A binder for this site on the Link domain of mouse neurocan core protein has to solve a problem of mixed chemistry. Arginines lie close to acidic side chains, exposed loop backbone offers hydrogen bonds, and small nonpolar patches sit in between. Covering such a surface displaces water from charged and polar groups, so the binder must supply partners for them while still fitting the contours.

The target sequence is: GGEVFYVGPARRLTLAGARAQCQRQGAALASVGQLHLAWHEGLDQCDPGWLADGSVRYPIQTPRRRCGGPAPGVRTVYRFANRTGFPAPGARFDAYCFR

The binder is an antibody Fv, and its starting sequence is: VH: EVQLVESGGGLVQPGGSLRLSCAASGFTFSSHKMNWVRQAPGKGLEWVSWIIGTGEYKYYADSVKGRFTISRDNAKNSLSLQMNSLRDEDTAVYYCARRNFGDDDYGLDVWGQGTTVTVSS VL: DIQMTQSPSSVSASVGDRVTITCRASQGYYAKLAWYQQKPGKAPKFLIYAASTLYSGVPSRFSGSGSGTDFTLTISSLQPEDFATYYCLQYKGFRYTFGGGTKVEIK

Backbone model:
């Protein structure tokens, strides 16, 4: 089966750059559903990254002070530019890939 | 109190195999990502691998990928590292270390004493 | 992949000296940086995480600072028990990277 993996921080990436970087590794940007499944399987990464839908998210099992606030889940990062969880495509973040 | 104790080190020939174990106590083992870190004689620390609490995700340094397998048995509070196709450069003290997610993101906070692996022809 | 360049590789110092050790990341950012102390034959001891947060029980003479690519561990007044090798660790993402180490030796 497929797996989610994190690409960073060799160079922070635009959304287009993140898609290209995942493709260079034989993968695609992870969908929200793919990251959610990985989270359901126990993945806990306090590191935000682009997803295929243009959001920036990270999976949290154990809520903690520097990791996405009080609740577990696939958390949306709201502290960046437009604060909607969907930064401008030219903003730079790391990425979650799926293959 | 939190303790990690490694075992299973020894002398092995190149191409051989060895299985390391780490016994954990004093914390909820199944809720923590666990790591192996190694140190070659006279050299610095090198991260080797981690495994999440459920065991469903694992990650490896490029230098060991395909040769080493990390695993855990949460019923026995045990972490393992199966090392195959051993090379001279795998000679090191191997530490197990906890990634702590308590009330903060602490990194690798608790380490065992290490177990020594010597790969020599 | 982030490379961590630690400097100096060694420093000779006297008790009471102020000692400064640096780690430079090959790429920017990273609040996820930890510092460890290691004495010969012993496991590393956790000192600092998140670049500047002192772990519980660590003496206040240790401090960490920095952001982006440049991070510093400072020992404000070196004590006899501080002669050891110090390592930084980058622990963001899936791959963790240690610096090469800095040996603090008695002058």
């Amino acid at each position: 089966g497929g797996e989610v993996f994190y690409v960073g921080p060799a160079r922070r990436l635009t959304l287009a750059g993140a898609r290209a970087q995942c493709q260079r590794q034989g993968a695609a940007l992870a969908s929200v559903g793919q990251l959610h499944l990985a989270w359901h399987e126990g993945l806990d990464q306090c590191d935000p990254g682009w997803l295929a839908d243009g959001s920036v998210r990270y999976p949290i099992q154990t809520p903690r002070r520097r990791c996405g606030g009080p609740a577990p889940g696939v958390r949306t990062v709201y502290r960046f530019a437009n604060r909607t969880g969907f930064p401008a495509p030219g903003a730079r973040f790391d990425a979650y890939c799926f293959r | 109190e939190v303790q990690l104790v490694e075992s299973g080190g020894g002398l092995v020939q190149p191409g051989g195999s060895l299985r390391l174990s780490c016994a954990a106590s004093g914390f909820t083992f199944s809720s923590h990502k666990m790591n192996w870190v190694r140190q070659a004689p006279g050299k610095g620390l090198e991260w080797v691998s981690w495994i999440i609490g459920t065991g469903e995700y694992k990650y490896y340094a490029d230098s060991v990928k395909g040769r080493f397998t990390i695993s855990r048995d949460n019923a026995k509070n045990s972490l393992s590292l199966q090392m195959n196709s051993l090379r001279d450069e795998d000679t090191a003290v191997y530490y197990c270390a906890r990634r702590n997610f308590g009330d903060d993101d602490y990194g690798l906070d608790v380490w065992g004493q290490g177990t020594t692996v010597t790969v020599s022809s | 992949d982030i490379q961590m360049t630690q400097s100096p590789s060694s420093v000779s110092a006297s008790v009471g000296d102020r000692v400064t050790i640096t780690c430079r990341a090959s790429q920017g950012y990273y609040a996820k940086l930890a510092w460890y102390q290691q004495k010969p034959g012993k496991a590393p001891k956790f000192l600092i995480y998140a670049a500047s947060t002192l772990y519980s029980g660590v003496p206040s003479r240790f401090s960490g600072s920095g952001s982006g690519t440049d991070f510093t561990l400072t020992i404000s007044s070196l004590q006899p028990e501080d002669f050891a090798t110090y390592y930084c660790l980058q622990y963001k993402g899936f791959r963790y990277t240690f610096g090469g180490g800095t040996k603090v030796e008695i002058k």

All structures and binding effects described here are inferred by computation, not observed. Numbering runs sequentially along each chain rather than by an antibody scheme, and binder residues are marked VH or VL. Each mutant is built on and compared with the template, meaning the best design so far.

In the starting model, CDR-H2 lies against target A38 and E41 to L43, while the aspartate-rich CDR-H3 meets target R64 to C67. CDR-L1 reaches from target P9, A10 and R12 across to C46 and D47, and CDR-L3 covers target F5, Y6 and Q45.

Consider K to Y at VL position 32, which is predicted to worsen binding greatly. In the template, this CDR-L1 lysine packs against target C46, hydrogen bonds to its backbone and forms a salt bridge with target D47. The mutant cannot be placed reliably on the target, so its contacts are unknown. Tyrosine replaces a flexible cation with a rigid, neutral ring, and the lost charge pairing is a likely part of the cost.

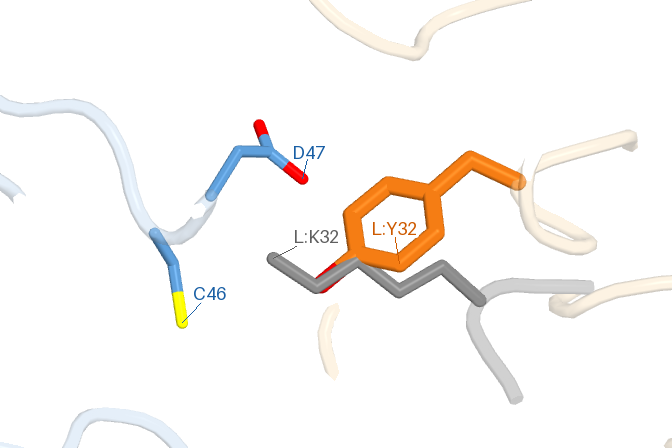
K to Y at VL position 32 beside target C46 and D47, with the old side chain in gray, the new one in orange and target residues in blue. Dashes in these pictures mark polar contacts in a single prediction; only those that persist from model to model count as bonds in the text.

The next mutant combines D to E at VH position 103 with F to L at VL position 94, and the computed verdict is strongly destabilizing for binding. VH D103, in CDR-H3, makes a main-chain hydrogen bond to the backbone of target R65. VL F94, in CDR-L3, rests against target F5, Y6 and Q45. No trustworthy pose emerges for the mutant. Leucine may cover that patch less well than a flat ring, or the longer glutamate may disturb its loop, but the effects cannot be separated.

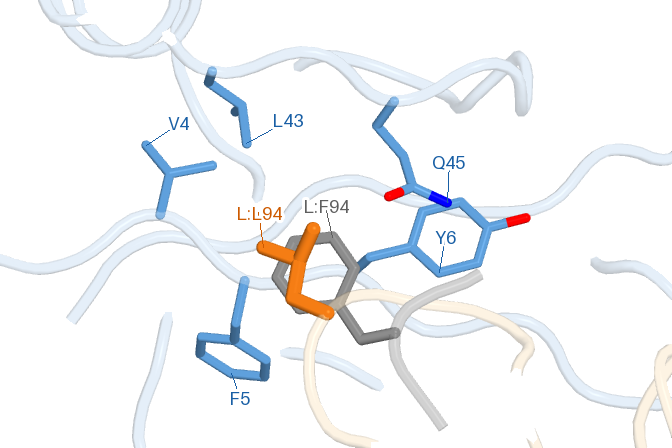
F to L at VL position 94, with target V4, F5, Y6, L43 and Q45.

For T to N at VH position 54 together with F to H at VL position 94, the prediction amounts to a large setback. VH T54, in CDR-H2, hydrogen bonds to the backbone of target E41, and asparagine would present its polar groups at a different reach. Histidine keeps a ring at VL position 94, but a smaller, more polar one that may suit target F5 and Y6 poorly. The mutant's placement is uncertain, and either change could be responsible.

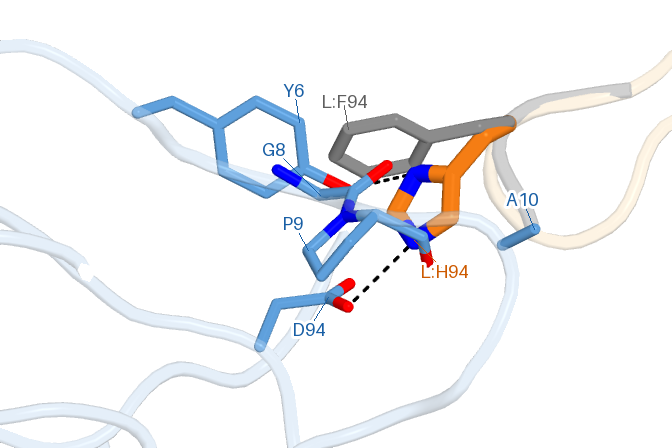
F to H at VL position 94, with the template overlaid on the mutant's pose and target Y6, G8, P9, A10 and D94 drawn.

A to Q at VL position 50 is modelled as affinity-reducing. This CDR-L2 alanine sets its methyl group against target R66, which also hydrogen bonds to VL T53. Glutamine can in principle accept a hydrogen bond from arginine, but there may be too little room for it here. Without a dependable structure for the mutant, crowding remains an inference.

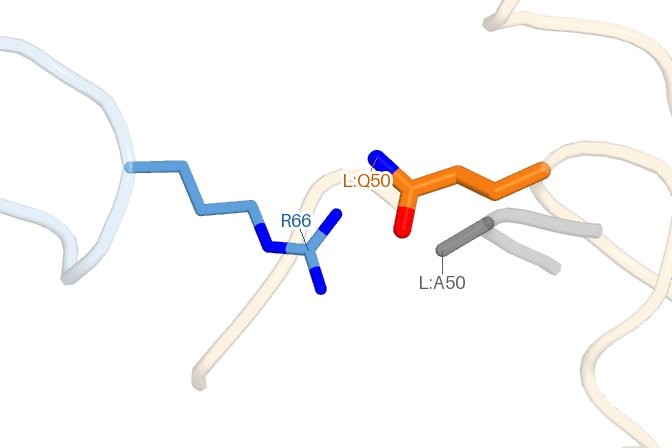
A to Q at VL position 50, next to target R66.

Binding is next evaluated for E to K at VH position 56, which is predicted to help. Both the old and the new CDR-H2 side chains lie against target E41, and elsewhere VH D104 gains packing with target R65. No salt bridge to target E41 appears, but charges also act at a distance, so replacing a negative neighbour with a positive one plausibly explains the gain. This mutant becomes the template.

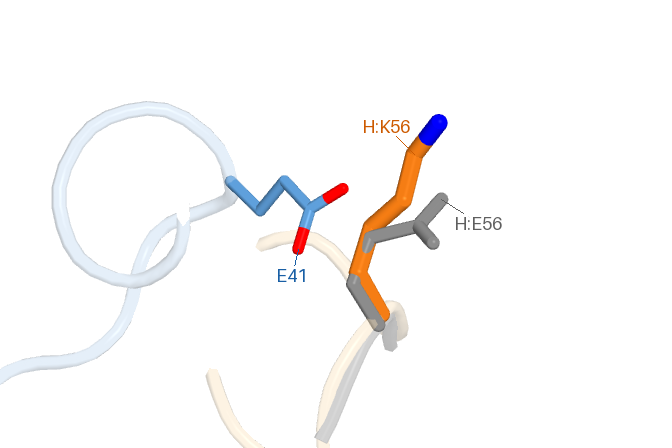
E to K at VH position 56, next to target E41.

Now take K to Y at VH position 33 with A to W at VL position 31, a pair expected to improve binding slightly. In CDR-H1, the lysine's hydrogen bond to target Q45 gives way to a tyrosine that leans on target D44 and hydrogen bonds to its backbone. In CDR-L1, alanine has no lasting contact, whereas tryptophan reaches target C46 and R66.

Nearby, VH D105 shifts its packing from target C46 to R64, VL Q27 picks up target P9, and VH T54 stops packing against target E41. Added surface contact may account for the small benefit, though neither change can claim it alone. Both are carried into the template.

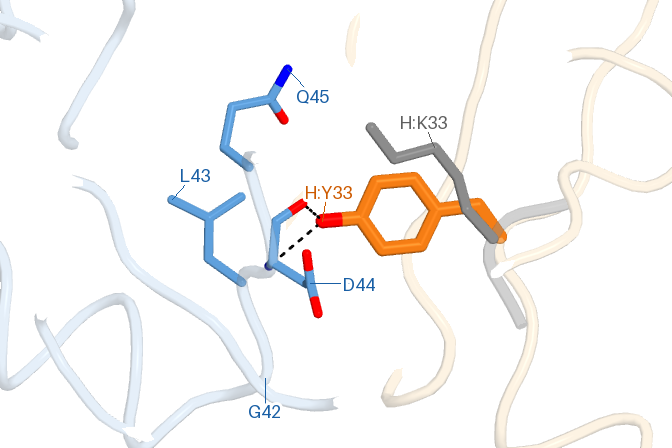
K to Y at VH position 33, with target G42, L43, D44 and Q45.

For I to T at VH position 52, the computed verdict is neutral for binding. The CDR-H2 isoleucine touches target G42 and L43, while the smaller threonine reaches only the glycine. Among other shifts, VH Y33 gains a hydrogen bond to target Q45 and VH T54 regains packing with target E41, but VH Y57 loses its hydrogen bond to the backbone of target V4. Gains and losses appear to cancel, and the template keeps isoleucine.

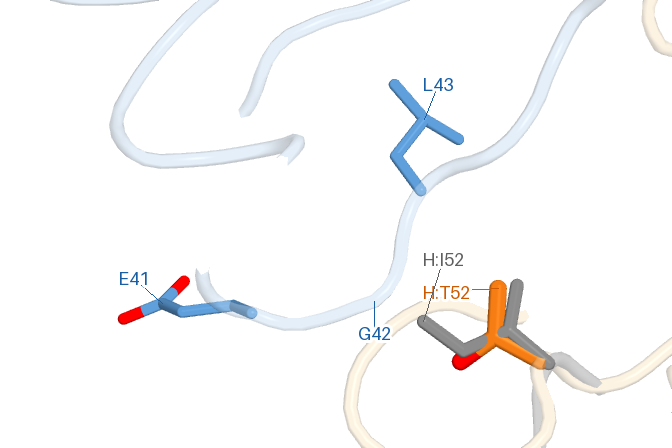
I to T at VH position 52, with target E41, G42 and L43.

W to D at VL position 31 comes out as a predicted improvement. The local contacts do not explain this, since the tryptophan's packing against target C46 and R66 disappears and the aspartate sits near the like charge of target D47.

The benefit may come from the rest of CDR-L1 settling differently. VL Y29 gains a main-chain hydrogen bond with target P9 and packing against target R12, and VL Y30 comes to rest on target P9. These gains may outweigh the lost contact of VL Q27 with that proline and the lost salt bridge from VL K92 to target D94. VL D31 joins VH Y33 and VH K56 in the template.

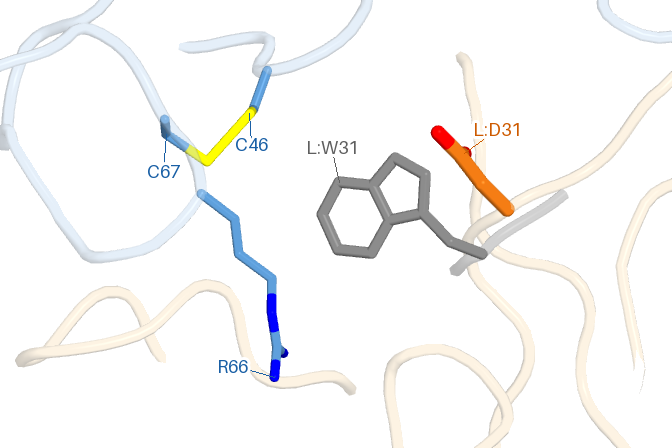
W to D at VL position 31, with target C46, R66 and C67.

Y to W at VL position 30 is modelled as affinity-neutral. The tyrosine lies on target P9, whereas the larger ring lies on target R11. VL Q27 gains a hydrogen bond to target R12 and VL Y29 packs against target P9, but the backbone bonds from VL G28 and VL Y29 to target A10 and P9 are lost. The loop seems to trade one arrangement for a comparable one, and the template is unchanged.

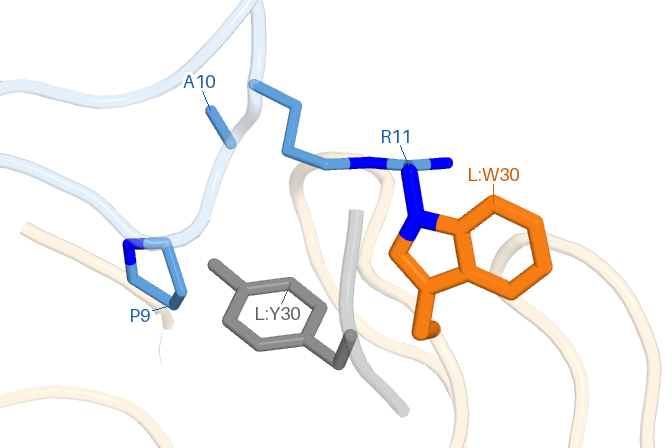
Y to W at VL position 30, with target P9, A10 and R11.

Evaluated together, I to Y at VH position 52 and F to Y at VH position 101 hurt predicted binding severely. In the template, VH I52 fits against target G42 and L43, and VH F101 of CDR-H3 against target D44 and R64. The mutant has no reliable bound arrangement. A ring may be too bulky at the first site, or an added hydroxyl may be buried without a partner at the second.

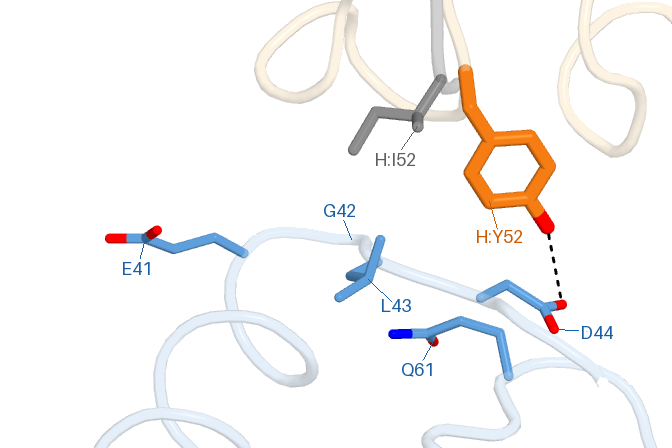
I to Y at VH position 52, with target E41, G42, L43, D44 and Q61.

Consider Q to F at VL position 27, which is expected to leave binding about where it is. The CDR-L1 glutamine touches target A10, while phenylalanine finds no consistent partner. The loop also loses its backbone bonds to target P9 and A10 and its packing against target R12, as VL A50 regains contact with target R66. These CDR-L1 contacts therefore seem replaceable. The template retains glutamine.

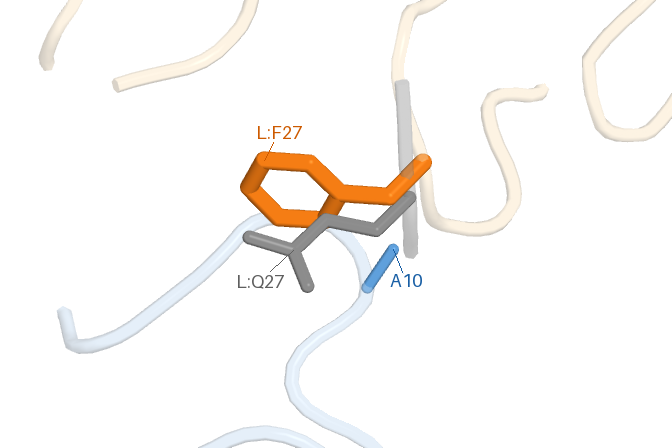
Q to F at VL position 27, next to target A10.

With I to L at VH position 52 and Y to I at VL position 29, the computed verdict is strongly destabilizing for binding. Leucine preserves the packing against target G42 and L43, but VL I29 keeps neither the tyrosine's contact with target R12 nor its backbone bond to target P9.

CDR-H3 changes too. Although VH R99 gains a salt bridge and a hydrogen bond with target D44, VH F101 leaves target D44 and R64, and VH D103 loses its backbone bond to target R65. Because the previous mutant tolerates similar losses in CDR-L1, the disturbance of CDR-H3 may matter more, though which change causes it is unresolved.

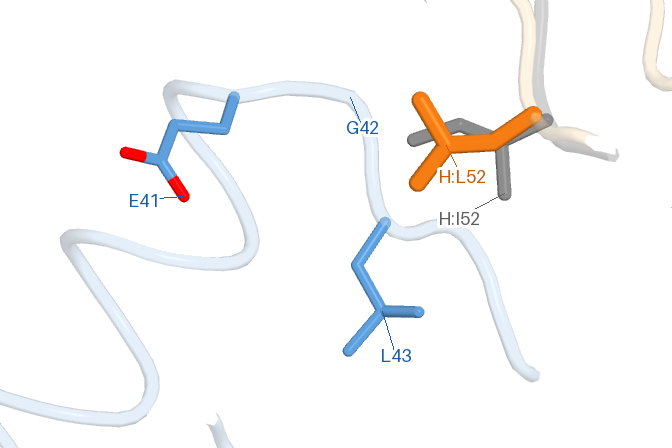
I to L at VH position 52, with target E41, G42 and L43.

G to Y at VH position 102 amounts to a predicted setback. This CDR-H3 glycine only grazes target T62, P63 and R64. Tyrosine packs against target T62, and the backbone of VH F101 gains a hydrogen bond to target R64. However, VH D103 and VH Y57 lose their bonds to the backbone of target R65 and V4, respectively, and VL K92 ends up near the like charge of target R12. The new packing apparently fails to repay these costs.

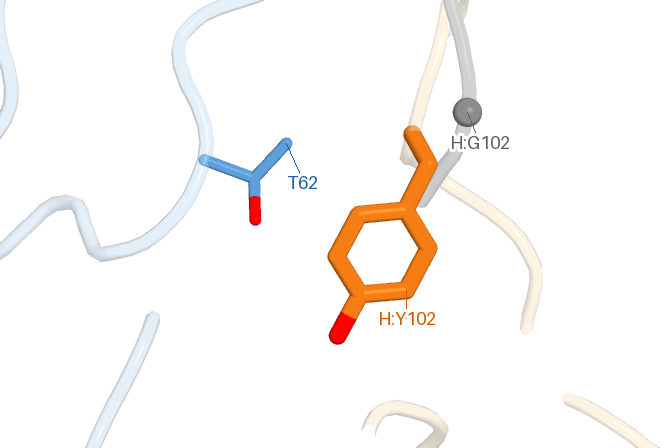
G to Y at VH position 102, next to target T62.

Y to R at VH position 33 combined with G to W at VH position 102 is modelled as affinity-neutral. Arginine gives up packing against target D44 but keeps the bond to its backbone and adds one to target Q45. Tryptophan rests on target T62, VH D104 shifts its packing from target R65 to R66, and VH D105 loses its salt bridge to target R64. A large ring can thus be accommodated at VH position 102, but it is unclear whether tryptophan is harmless or arginine compensates for it. The template stands.

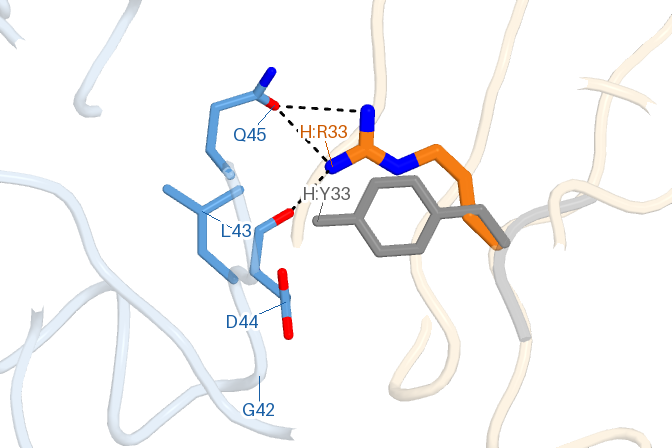
Y to R at VH position 33, with target G42, L43, D44 and Q45.

The best design of the series differs from the start by K to Y at VH position 33, E to K at VH position 56 and A to D at VL position 31. It is predicted to bind far better than the start, and its interface is modelled with confidence.

Its sequence is: VH: EVQLVESGGGLVQPGGSLRLSCAASGFTFSSHYMNWVRQAPGKGLEWVSWIIGTGKYKYYADSVKGRFTISRDNAKNSLSLQMNSLRDEDTAVYYCARRNFGDDDYGLDVWGQGTTVTVSS VL: DIQMTQSPSSVSASVGDRVTITCRASQGYYDKLAWYQQKPGKAPKFLIYAASTLYSGVPSRFSGSGSGTDFTLTISSLQPEDFATYYCLQYKGFRYTFGGGTKVEIK

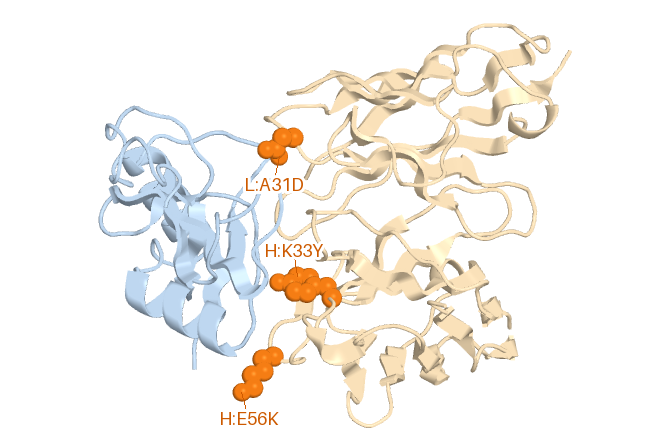
The whole final complex, with the target in pale blue, the binder in pale orange and the side chains that differ from the start as orange spheres.

The predictions favor a binder that matches this target's charges patch by patch. That means lysine at VL position 32 for target D47, lysine rather than glutamate at VH position 56 beside target E41, and, judging from contacts alone, aspartates at VH positions 104 and 105 for target R64 to R66. VL position 31 is the exception, where aspartate outranks tryptophan despite an acidic neighbour, perhaps through the shape of its loop.

Between these charges, the favored design packs VL F94 against target F5 and Y6, VH F101 against target D44 and R64, VH Y33 against target D44, and VH Y57 against target V4, A38 and L43. It keeps a modest side chain, isoleucine or threonine, at VH position 52 and a small one at VL position 50, while VL positions 27 and 30 allow some latitude.

The predictions argue against tyrosine at VL position 32 or VH position 102, glutamine at VL position 50, and changes that pull the backbone of VH D103 away from target R65. Replacing VL F94, VL Y29 or VH F101, or putting a ring at VH position 52, also looks risky, although that evidence comes only from paired changes.